# Designing a nanobody against a Synechococcales cAMP phosphodiesterase

Target sequence: MALPLLLAGGAAQAAPATQAEMNLYTRIAAVNVCISRTAGVDFDKSVAIAGETIAQLIQGQHQGQIQQVPGKTLTIEELRKGSINSAVLGAAEICPKSVPPEVMKKVEAALKQAGAKAPAPSK

Starting nanobody, numbered sequentially along the chain: QVQLQESGGGLVQAGGSLRLSCAASGTISFVIYTGWYRQAPGKERELVASITRSGSTNYADSVKGRFTISRDNAKNTVYLQMNSLKPEDTAVYYCAVVRRKDFTTIEFGTYWGQGTQVTVSS

Structure prediction before any mutation:
């Protein structure tokens, strides 16, 4: 069975990825990580595969453009880094038991640091 | 960037209900969660309720069973349904979103609305 050649630039002028599209891509990446982890794939490989998939999708379907980053075409390296981070954050939210404890600590610390700029954390 | 507009505050008798709305506009991609906070005069601002991107919710003990946070993704709006209101619920209520500052980093920013007053009379 021959798969279609995956080439960047499907439609002549793709729009930047919308918030809804980016949320969907992040959910897909996170679910993919969770499934891979259940299948015994180590975490680093799981997030690298999920992240690369989303990076290639954004590059091909949106020409490296994301609505949140207006006026900028992200390089494939930026897309990979951002998409891997999306996969990590998504997995930490939906399947935390499948995420290594040291990674969970880093995610939680970063979120706590952001919340520390808020005036009043909940008790 | 992200702009948040709260509405739905007001004066209500104890035992009554109010529904707060937080409408988001601008660039709202990469939001990790949205939360409702409140601050009474002379007190520190406290988290009341939050909802994550996946829909998981969290509540302060003082409001569990009385308040419900929900989201309408089509309208980019998060709600706080407040039932069985008590005078101690009197405060300015703020909506906040936590999102990634940049696609390429794991750094977060918090963006706040202007607040809406809720006053519960006895």
């Amino acid at each position: 069975m021959a798969l279609p050649l995956l080439l960047a630039g499907g439609a002549a002028q793709a729009a930047p990825a919308t918030q809804a599209e980016m949320n969907l891509y992040t959910r897909i990446a996170a679910v993919n990580v969770c499934i891979s982890r259940t299948a015994g794939v180590d975490f680093d490989k799981s997030v690298a595969i999920a992240g690369e998939t989303i990076a290639q999708l954004i590059q091909g379907q949106h020409q490296g453009q994301i609505q949140q980053v207006p006026g900028k075409t992200l390089t494939i390296e930026e897309l990979r880094k951002g998409s891997i981070n999306s996969a990590v954050l998504g997995a930490a939210e939906i399947c935390p038991k499948s995420v290594p404890p040291e990674v969970m600590k880093k995610v939680e610390a970063a979120l706590k640091q952001a919340g520390a700029k808020a005036p009043a954390p909940s008790k | 960037q992200v702009q948040l507009q709260e509405s739905g505050g007001g004066l209500v008798q104890a035992g009554g209900s109010l529904r707060l709305s937080c409408a988001a506009s601008g660039t709202i991609s990469f939001v990790i969660y949205t939360g409702w906070y409140r601050q009474a005069p002379g007190k520190e601002r406290e988290l009341v309720a939050s909802i994550t991107r996946s829909g998981s919710t969290n509540y302060a003990d003082s409001v569990k069973g009385r308040f419900t946070i929900s989201r309408d993704n089509a309208k980019n709006t998060v709600y706080l349904q407040m039932n069985s209101l008590k005078p101690e619920d009197t405060a300015v209520y703020y909506c906040a979103v936590v999102r990634r500052k940049d696609f390429t980093t794991i750094e977060f920013g918090t963006y706040w609305g202007q607040g809406t007053q809720v006053t519960v009379s006895s």

All structures and binding effects described here come from computer prediction, not from laboratory measurement.

## Ile106→Val

Problem: What does Ile106→Val do in the starting nanobody's CDR3 loop?

Solution: The modelled interaction gets weaker, so the starting design remains the incumbent, the best so far. Ile106 rests against target Asn85 and Leu89. The shorter valine may reach them less well, but the variant has no reliable predicted placement to check.

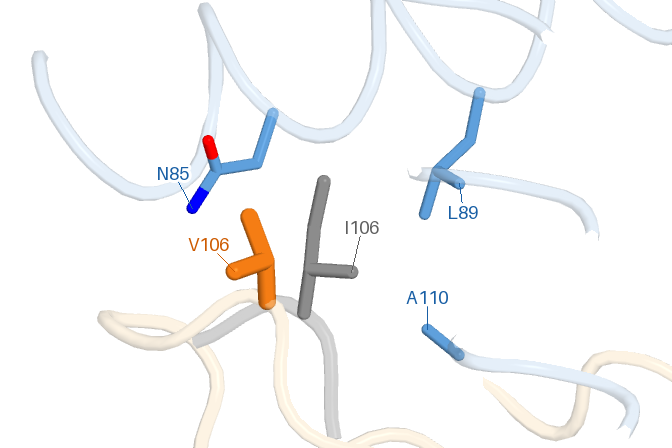
Ile106→Val near target Asn85, Leu89 and Ala110, with the old side chain gray, the new one orange and target residues blue. Throughout, dashed lines are the polar contacts of just the one model drawn; the text goes by what most predictions agree on, which may be fewer bonds.

## Ser29→Pro

Problem: How does Ser29→Pro fare in CDR1?

Solution: The modelled interaction gets much stronger, and this variant becomes the incumbent. Either residue lies against target Gln68, so the local contact does not explain the gain.

Elsewhere, binder Phe30 gains a backbone hydrogen bond to target Gln68, while framework Tyr37 and Arg45 meet target Gly115 and Ala118. Binder Thr27 and Ile28 loosen from target Gln68 and Gln19, and binder Ser54 loses its backbone bond to target Glu93. This resettling may underlie the benefit.

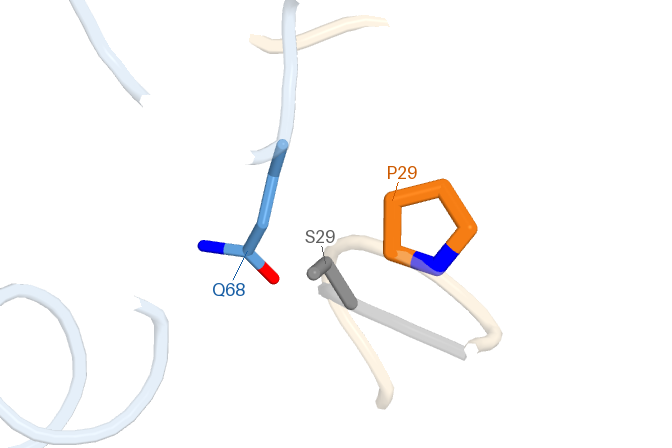
Ser29→Pro beside target Gln68, with the old binder laid onto the new pose.

## Ile28→Leu + Arg53→Asp + Arg100→Pro + Phe108→Leu

Problem: What follows from Ile28→Leu + Arg53→Asp + Arg100→Pro + Phe108→Leu, spanning all three CDRs?

Solution: The modelled interaction becomes far weaker, and the incumbent stays. In the incumbent, Arg100 hydrogen-bonds to target Ser86 and the Gly82 backbone, and Phe108 nestles against target Leu89, Ala110 and Leu111. Binder Arg53 touches target Asn23, while binder Ile28 is peripheral. Proline cannot reproduce arginine's bonds, but the variant cannot be placed reliably and no single replacement can be blamed.

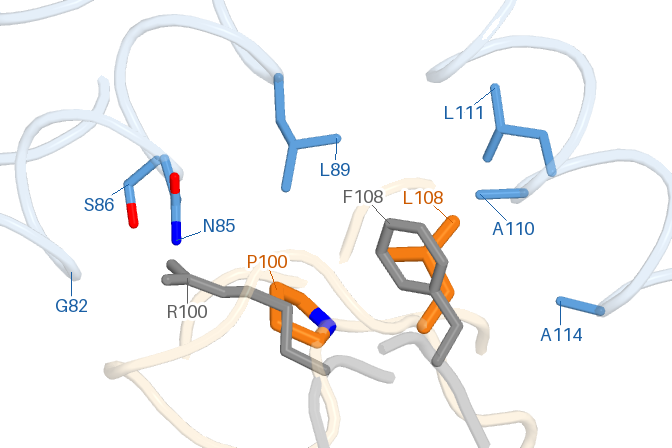
Phe108→Leu and Arg100→Pro among target residues including Gly82, Ser86, Leu89 and Leu111.

## Phe30→Leu + Tyr33→His

Problem: What is the effect of Phe30→Leu + Tyr33→His in CDR1?

Solution: The pair weakens the modelled interaction and is dropped. Leu30 still touches target Gln68 but lacks Phe30's backbone hydrogen bond to it and its contact with target Val69. Binder Tyr33 grazes target Leu111 and Gly115, whereas histidine grazes only Leu111. The losses at position 30 are a plausible cause, though not an isolated one.

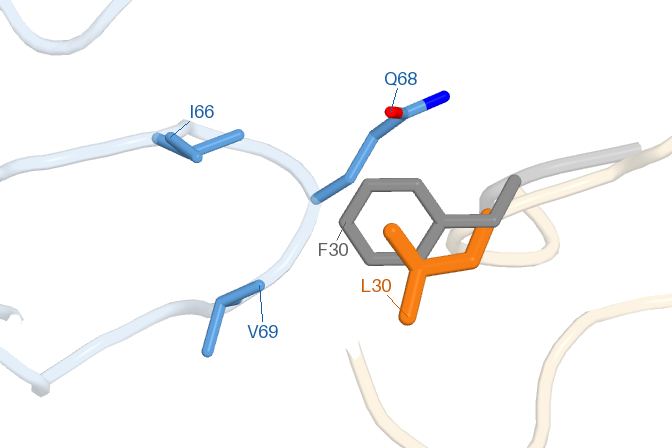
Phe30→Leu with target Ile66, Gln68 and Val69.

## Thr105→Lys

Problem: Thr105→Lys adds a positive charge to CDR3. What happens?

Solution: The modelled interaction is about the same, so the incumbent stands. Either side chain only brushes target Asn85, which probably leaves room for lysine. Binder Ile32 and Tyr37 lose their contacts with target Leu111 and Gly115 at no evident cost.

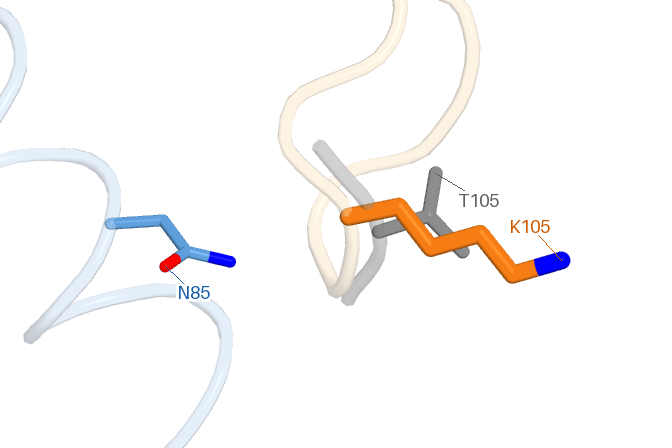
Thr105→Lys beside target Asn85.

## Phe30→Asn + Arg100→Tyr + Thr105→Ser + Thr110→Val

Problem: How does Phe30→Asn + Arg100→Tyr + Thr105→Ser + Thr110→Val, across CDR1 and CDR3, compare?

Solution: A much weaker modelled interaction rules this variant out. It has no dependable pose, so only the old contacts offer clues. The replacements put at risk Phe30's fit against target Gln68 and Val69, Arg100's hydrogen bonds, and Thr110's bond to the target Ala114 backbone. Binder Thr105 has little contact to lose.

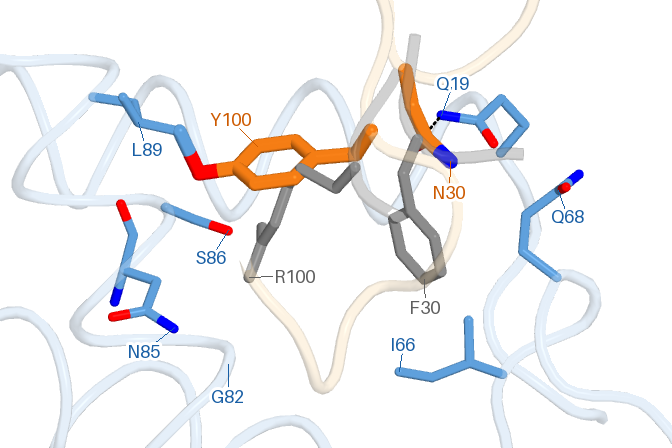
Arg100→Tyr and Phe30→Asn with target residues including Gln68, Gly82, Ser86 and Leu89.

## Arg100→Ile + Thr110→Val

Problem: What does Arg100→Ile + Thr110→Val do in CDR3?

Solution: The modelled interaction gets far weaker, and the incumbent is kept. No trustworthy complex emerges. Valine resembles threonine in shape but lacks its hydroxyl, and isoleucine has no polar group. Neither side chain can hydrogen-bond to target Gly82, Ser86 or Ala114, which likely explains their joint cost.

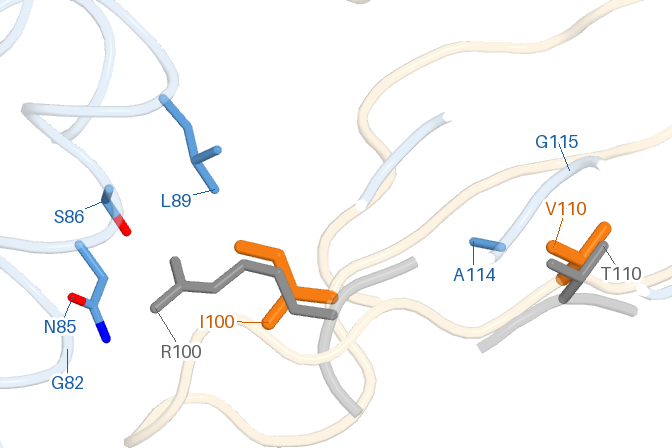
Arg100→Ile and Thr110→Val near target Gly82, Ser86, Leu89 and Ala114.

## Arg100→Gln

Problem: What comes of Arg100→Gln alone in CDR3?

Solution: The modelled interaction weakens, so arginine stays. Glutamine merely skims target Asn85 and Leu89, giving up arginine's bonds to target Gly82 and Ser86. Binder Ile32 and Arg53 also slip from target Leu111 and Asn23. Polarity alone seems insufficient: the site probably suits arginine's reach and hydrogen-donating guanidinium group.

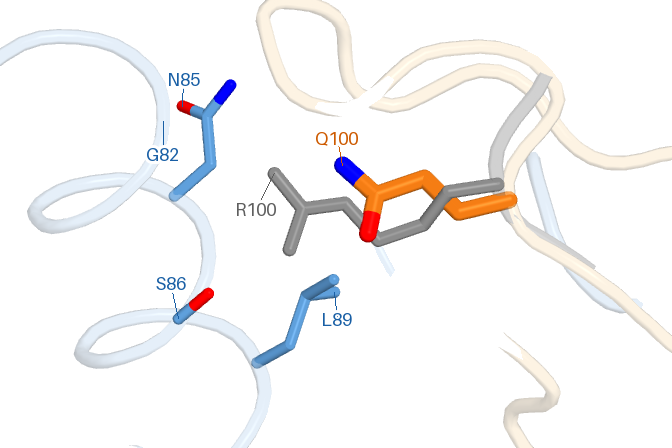
Arg100→Gln with target Gly82, Asn85, Ser86 and Leu89.

## Phe103→Lys

Problem: How does the design respond to Phe103→Lys in CDR3?

Solution: The modelled interaction is much weaker, and the replacement is discarded. Phe103 sits in a largely hydrophobic pocket formed by target Met22, Ile66, Leu74, Leu79 and Gly82. Lysine would remove the ring and bury a charge there, a likely reason why the variant finds no convincing placement.

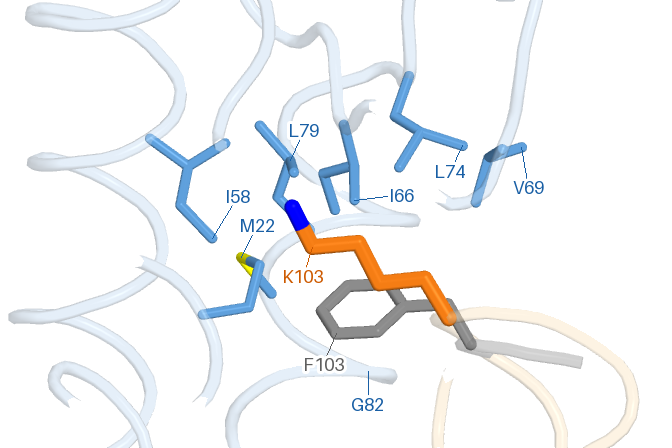
Phe103→Lys, laid onto the earlier design's pose, amid target residues including Met22, Ile66, Leu74 and Leu79.

## Thr104→Val + Ile106→Met

Problem: What results from Thr104→Val + Ile106→Met in CDR3?

Solution: The modelled interaction gets stronger, making this the new incumbent. Val104 keeps threonine's contact with target Glu78, adds target Lys81 and forms a backbone hydrogen bond to target Asn85. Where the previous incumbent's Ile106 meets only Asn85, methionine also reaches target Val88 and Leu89. Fuller nonpolar coverage of this helix probably helps, though the credit belongs to the pair.

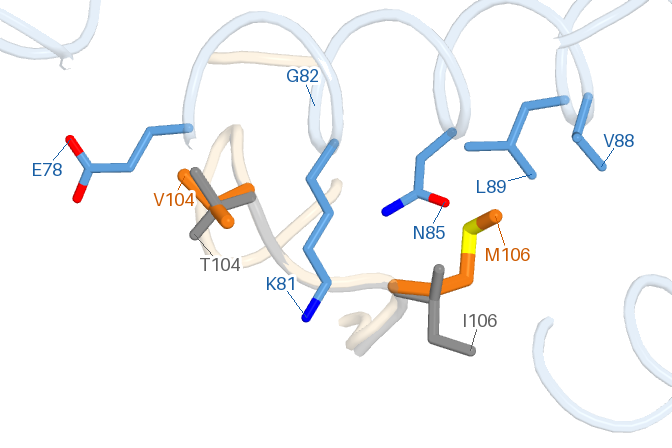
Thr104→Val and Ile106→Met along target Glu78, Lys81, Asn85, Val88 and Leu89.

## Ser54→Arg + Ser56→Met

Problem: What does Ser54→Arg + Ser56→Met do in CDR2?

Solution: The modelled interaction hardly changes, and the pair is not adopted. Arg54 trades serine's hydrogen bond to target Glu93 for a salt bridge, and binder Met56 leans on that glutamate, which serine only grazed. The cost of desolvating and ordering long side chains may offset the added contact.

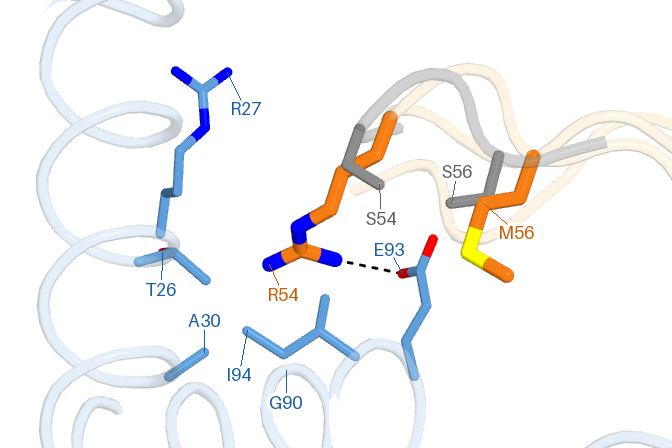
Ser54→Arg and Ser56→Met with target residues including Arg27 and Glu93.

## Pro29→Ser

Problem: Pro29→Ser restores the original CDR1 residue. What happens?

Solution: The modelled interaction stays about level, and the incumbent keeps Pro29. Both residues touch target Gln68. Proline's earlier advantage is not reproduced in this background, and the contacts do not say why.

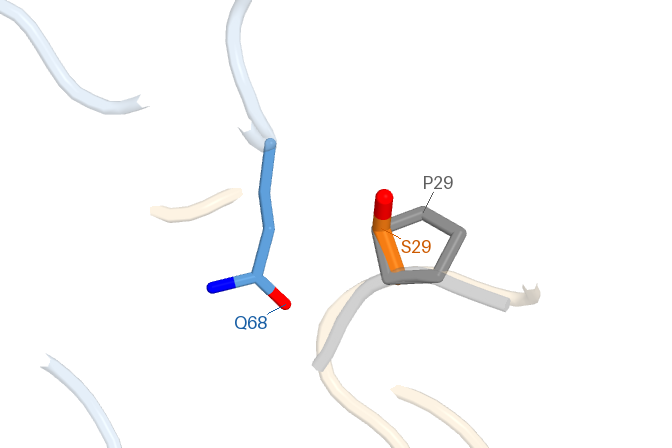
Pro29→Ser beside target Gln68.

## Ile28→Leu + Tyr33→His

Problem: How does Ile28→Leu + Tyr33→His fare in CDR1?

Solution: The modelled interaction gets weaker, leaving the incumbent in place. Leu28 forms a backbone hydrogen bond to target Gln19, which isoleucine only brushed, but His33 loses tyrosine's light touch on target Leu111 and Gly115. Both variants carrying His33 fall behind, which casts suspicion on it without isolating it.

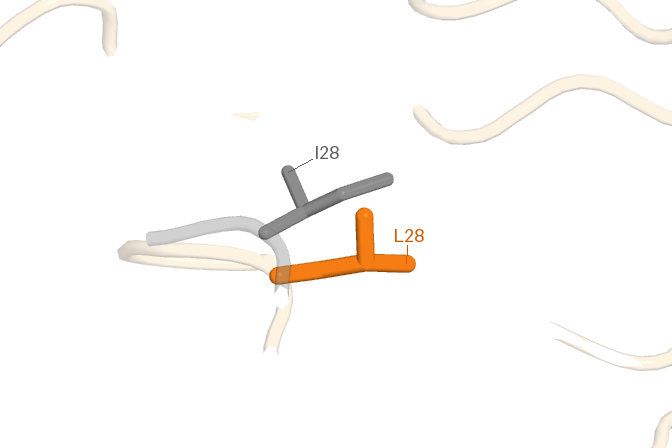
Ile28→Leu, with no target residue close enough to be drawn.

## Phe108→Trp + Thr110→Ile

Problem: What is the effect of Phe108→Trp + Thr110→Ile in CDR3?

Solution: The modelled interaction weakens sharply, and neither is kept. Trp108 retains phenylalanine's contacts, reaches target Ala114 and hydrogen-bonds to the target Ala110 backbone. However, binder Ile110 loses threonine's bond to the Ala114 backbone, and binder Met106 leaves target Val88. The missing hydroxyl, the larger ring or both may be responsible.

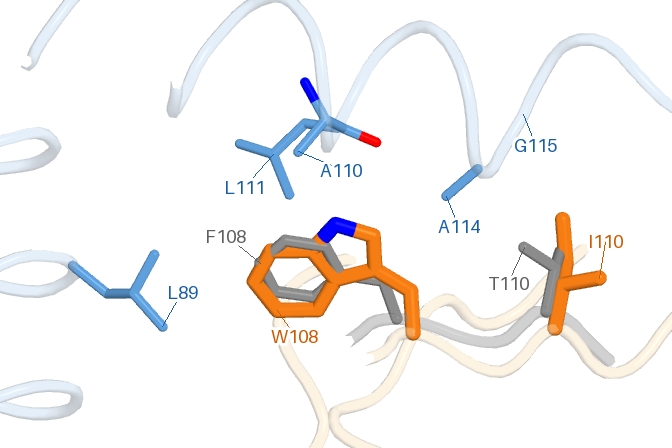
Phe108→Trp and Thr110→Ile with target Leu89, Ala110, Leu111, Ala114 and Gly115.

## Thr52→Arg + Arg100→Asn

Problem: What follows from Thr52→Arg + Arg100→Asn, in CDR2 and CDR3?

Solution: The result is a weaker modelled interaction, so the incumbent holds. Arg52 swaps threonine's hydrogen bond to target Glu93 for a salt bridge, and binder Arg53 gains a hydrogen bond to target Thr26. The short Asn100, however, scarcely reaches target Leu89 and loses the bonds to target Gly82 and Ser86, which plausibly outweighs those additions.

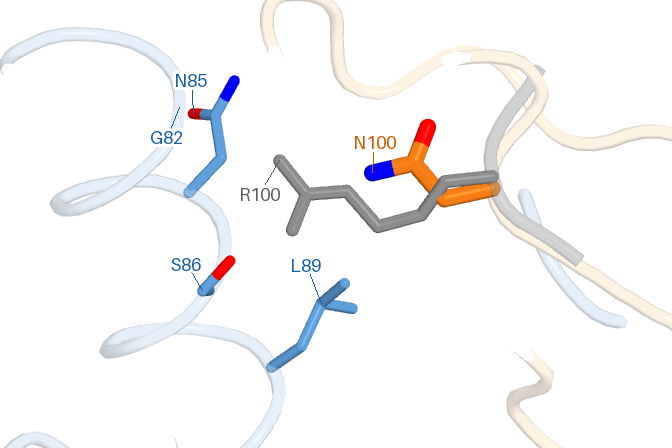
Arg100→Asn with target Gly82, Asn85, Ser86 and Leu89.

## Thr27→Arg + Arg100→Leu

Problem: How does Thr27→Arg + Arg100→Leu, in CDR1 and CDR3, compare?

Solution: The modelled interaction gets far weaker, and the variant is set aside. Position 27 only skims target Gln19 either way. Leu100 preserves contact with target Leu89 but none of arginine's hydrogen bonds, suggesting that nonpolar contact is not enough. Binder Phe30 also loses its backbone bond to target Gln68, and binder Phe103 its contact with target Ser83.

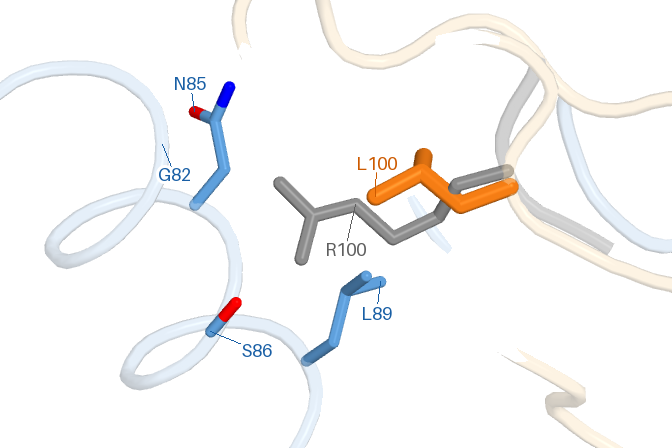
Arg100→Leu with target Gly82, Asn85, Ser86 and Leu89.

## Ser54→Gly + Ser56→Thr + Val98→Ile + Thr110→Ser

Problem: What does Ser54→Gly + Ser56→Thr + Val98→Ile + Thr110→Ser do across CDR2 and CDR3?

Solution: The modelled interaction strengthens, and the variant becomes the incumbent. Gly54 gives up serine's bond to target Glu93 and makes a backbone hydrogen bond to target Arg27. Binder Thr56 now touches and hydrogen-bonds to Glu93, which serine there barely reached. Ile98 firms up valine's glancing contact with target Ala114, while Ser110 preserves the bond to that residue's backbone. Any of these may contribute.

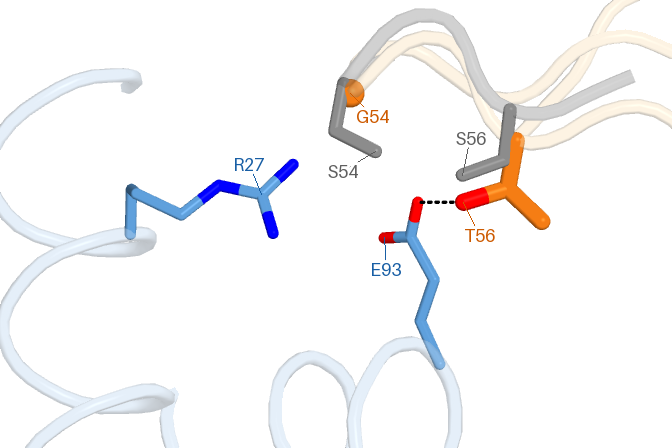
Ser54→Gly and Ser56→Thr with target Arg27 and Glu93.

## The resulting design

The best design overall carries Ser29→Pro + Ser54→Gly + Ser56→Thr + Val98→Ile + Thr104→Val + Ile106→Met + Thr110→Ser. Its modelled interaction is much stronger than the starting nanobody's, and its interface is predicted with confidence.

Final sequence: QVQLQESGGGLVQAGGSLRLSCAASGTIPFVIYTGWYRQAPGKERELVASITRGGTTNYADSVKGRFTISRDNAKNTVYLQMNSLKPEDTAVYYCAVIRRKDFVTMEFGSYWGQGTQVTVSS

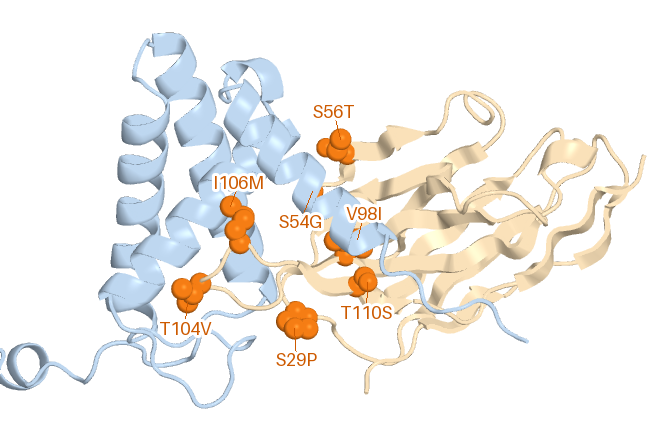
The final complex, with the target pale blue, the binder pale orange and side chains that differ from the start as orange spheres.

## What this target wants from a binder

The predictions favor a CDR3 anchored by Arg100, which hydrogen-bonds to target Gly82 and Ser86, and Phe103, which fills a hydrophobic pocket. Single replacements support both. On evidence from combined replacements, they also favor binder Val104 with Met106 along the target helix, Phe108 against target Leu89 and Leu111, and a small hydroxyl side chain at binder position 110 for the target Ala114 backbone.

In the other loops, the predictions lean toward keeping binder Phe30 and Tyr33, with small hydrogen-bonding residues facing target Glu93. Variants with salt bridges to that glutamate show no net gain. Binder position 105 tolerates lysine, and position 29 accepts proline or serine once Val104 and Met106 are present.

The modelled results argue against replacing binder Arg100, putting a charge at 103, shortening 106 to valine, or using combinations that remove the hydroxyl at 110.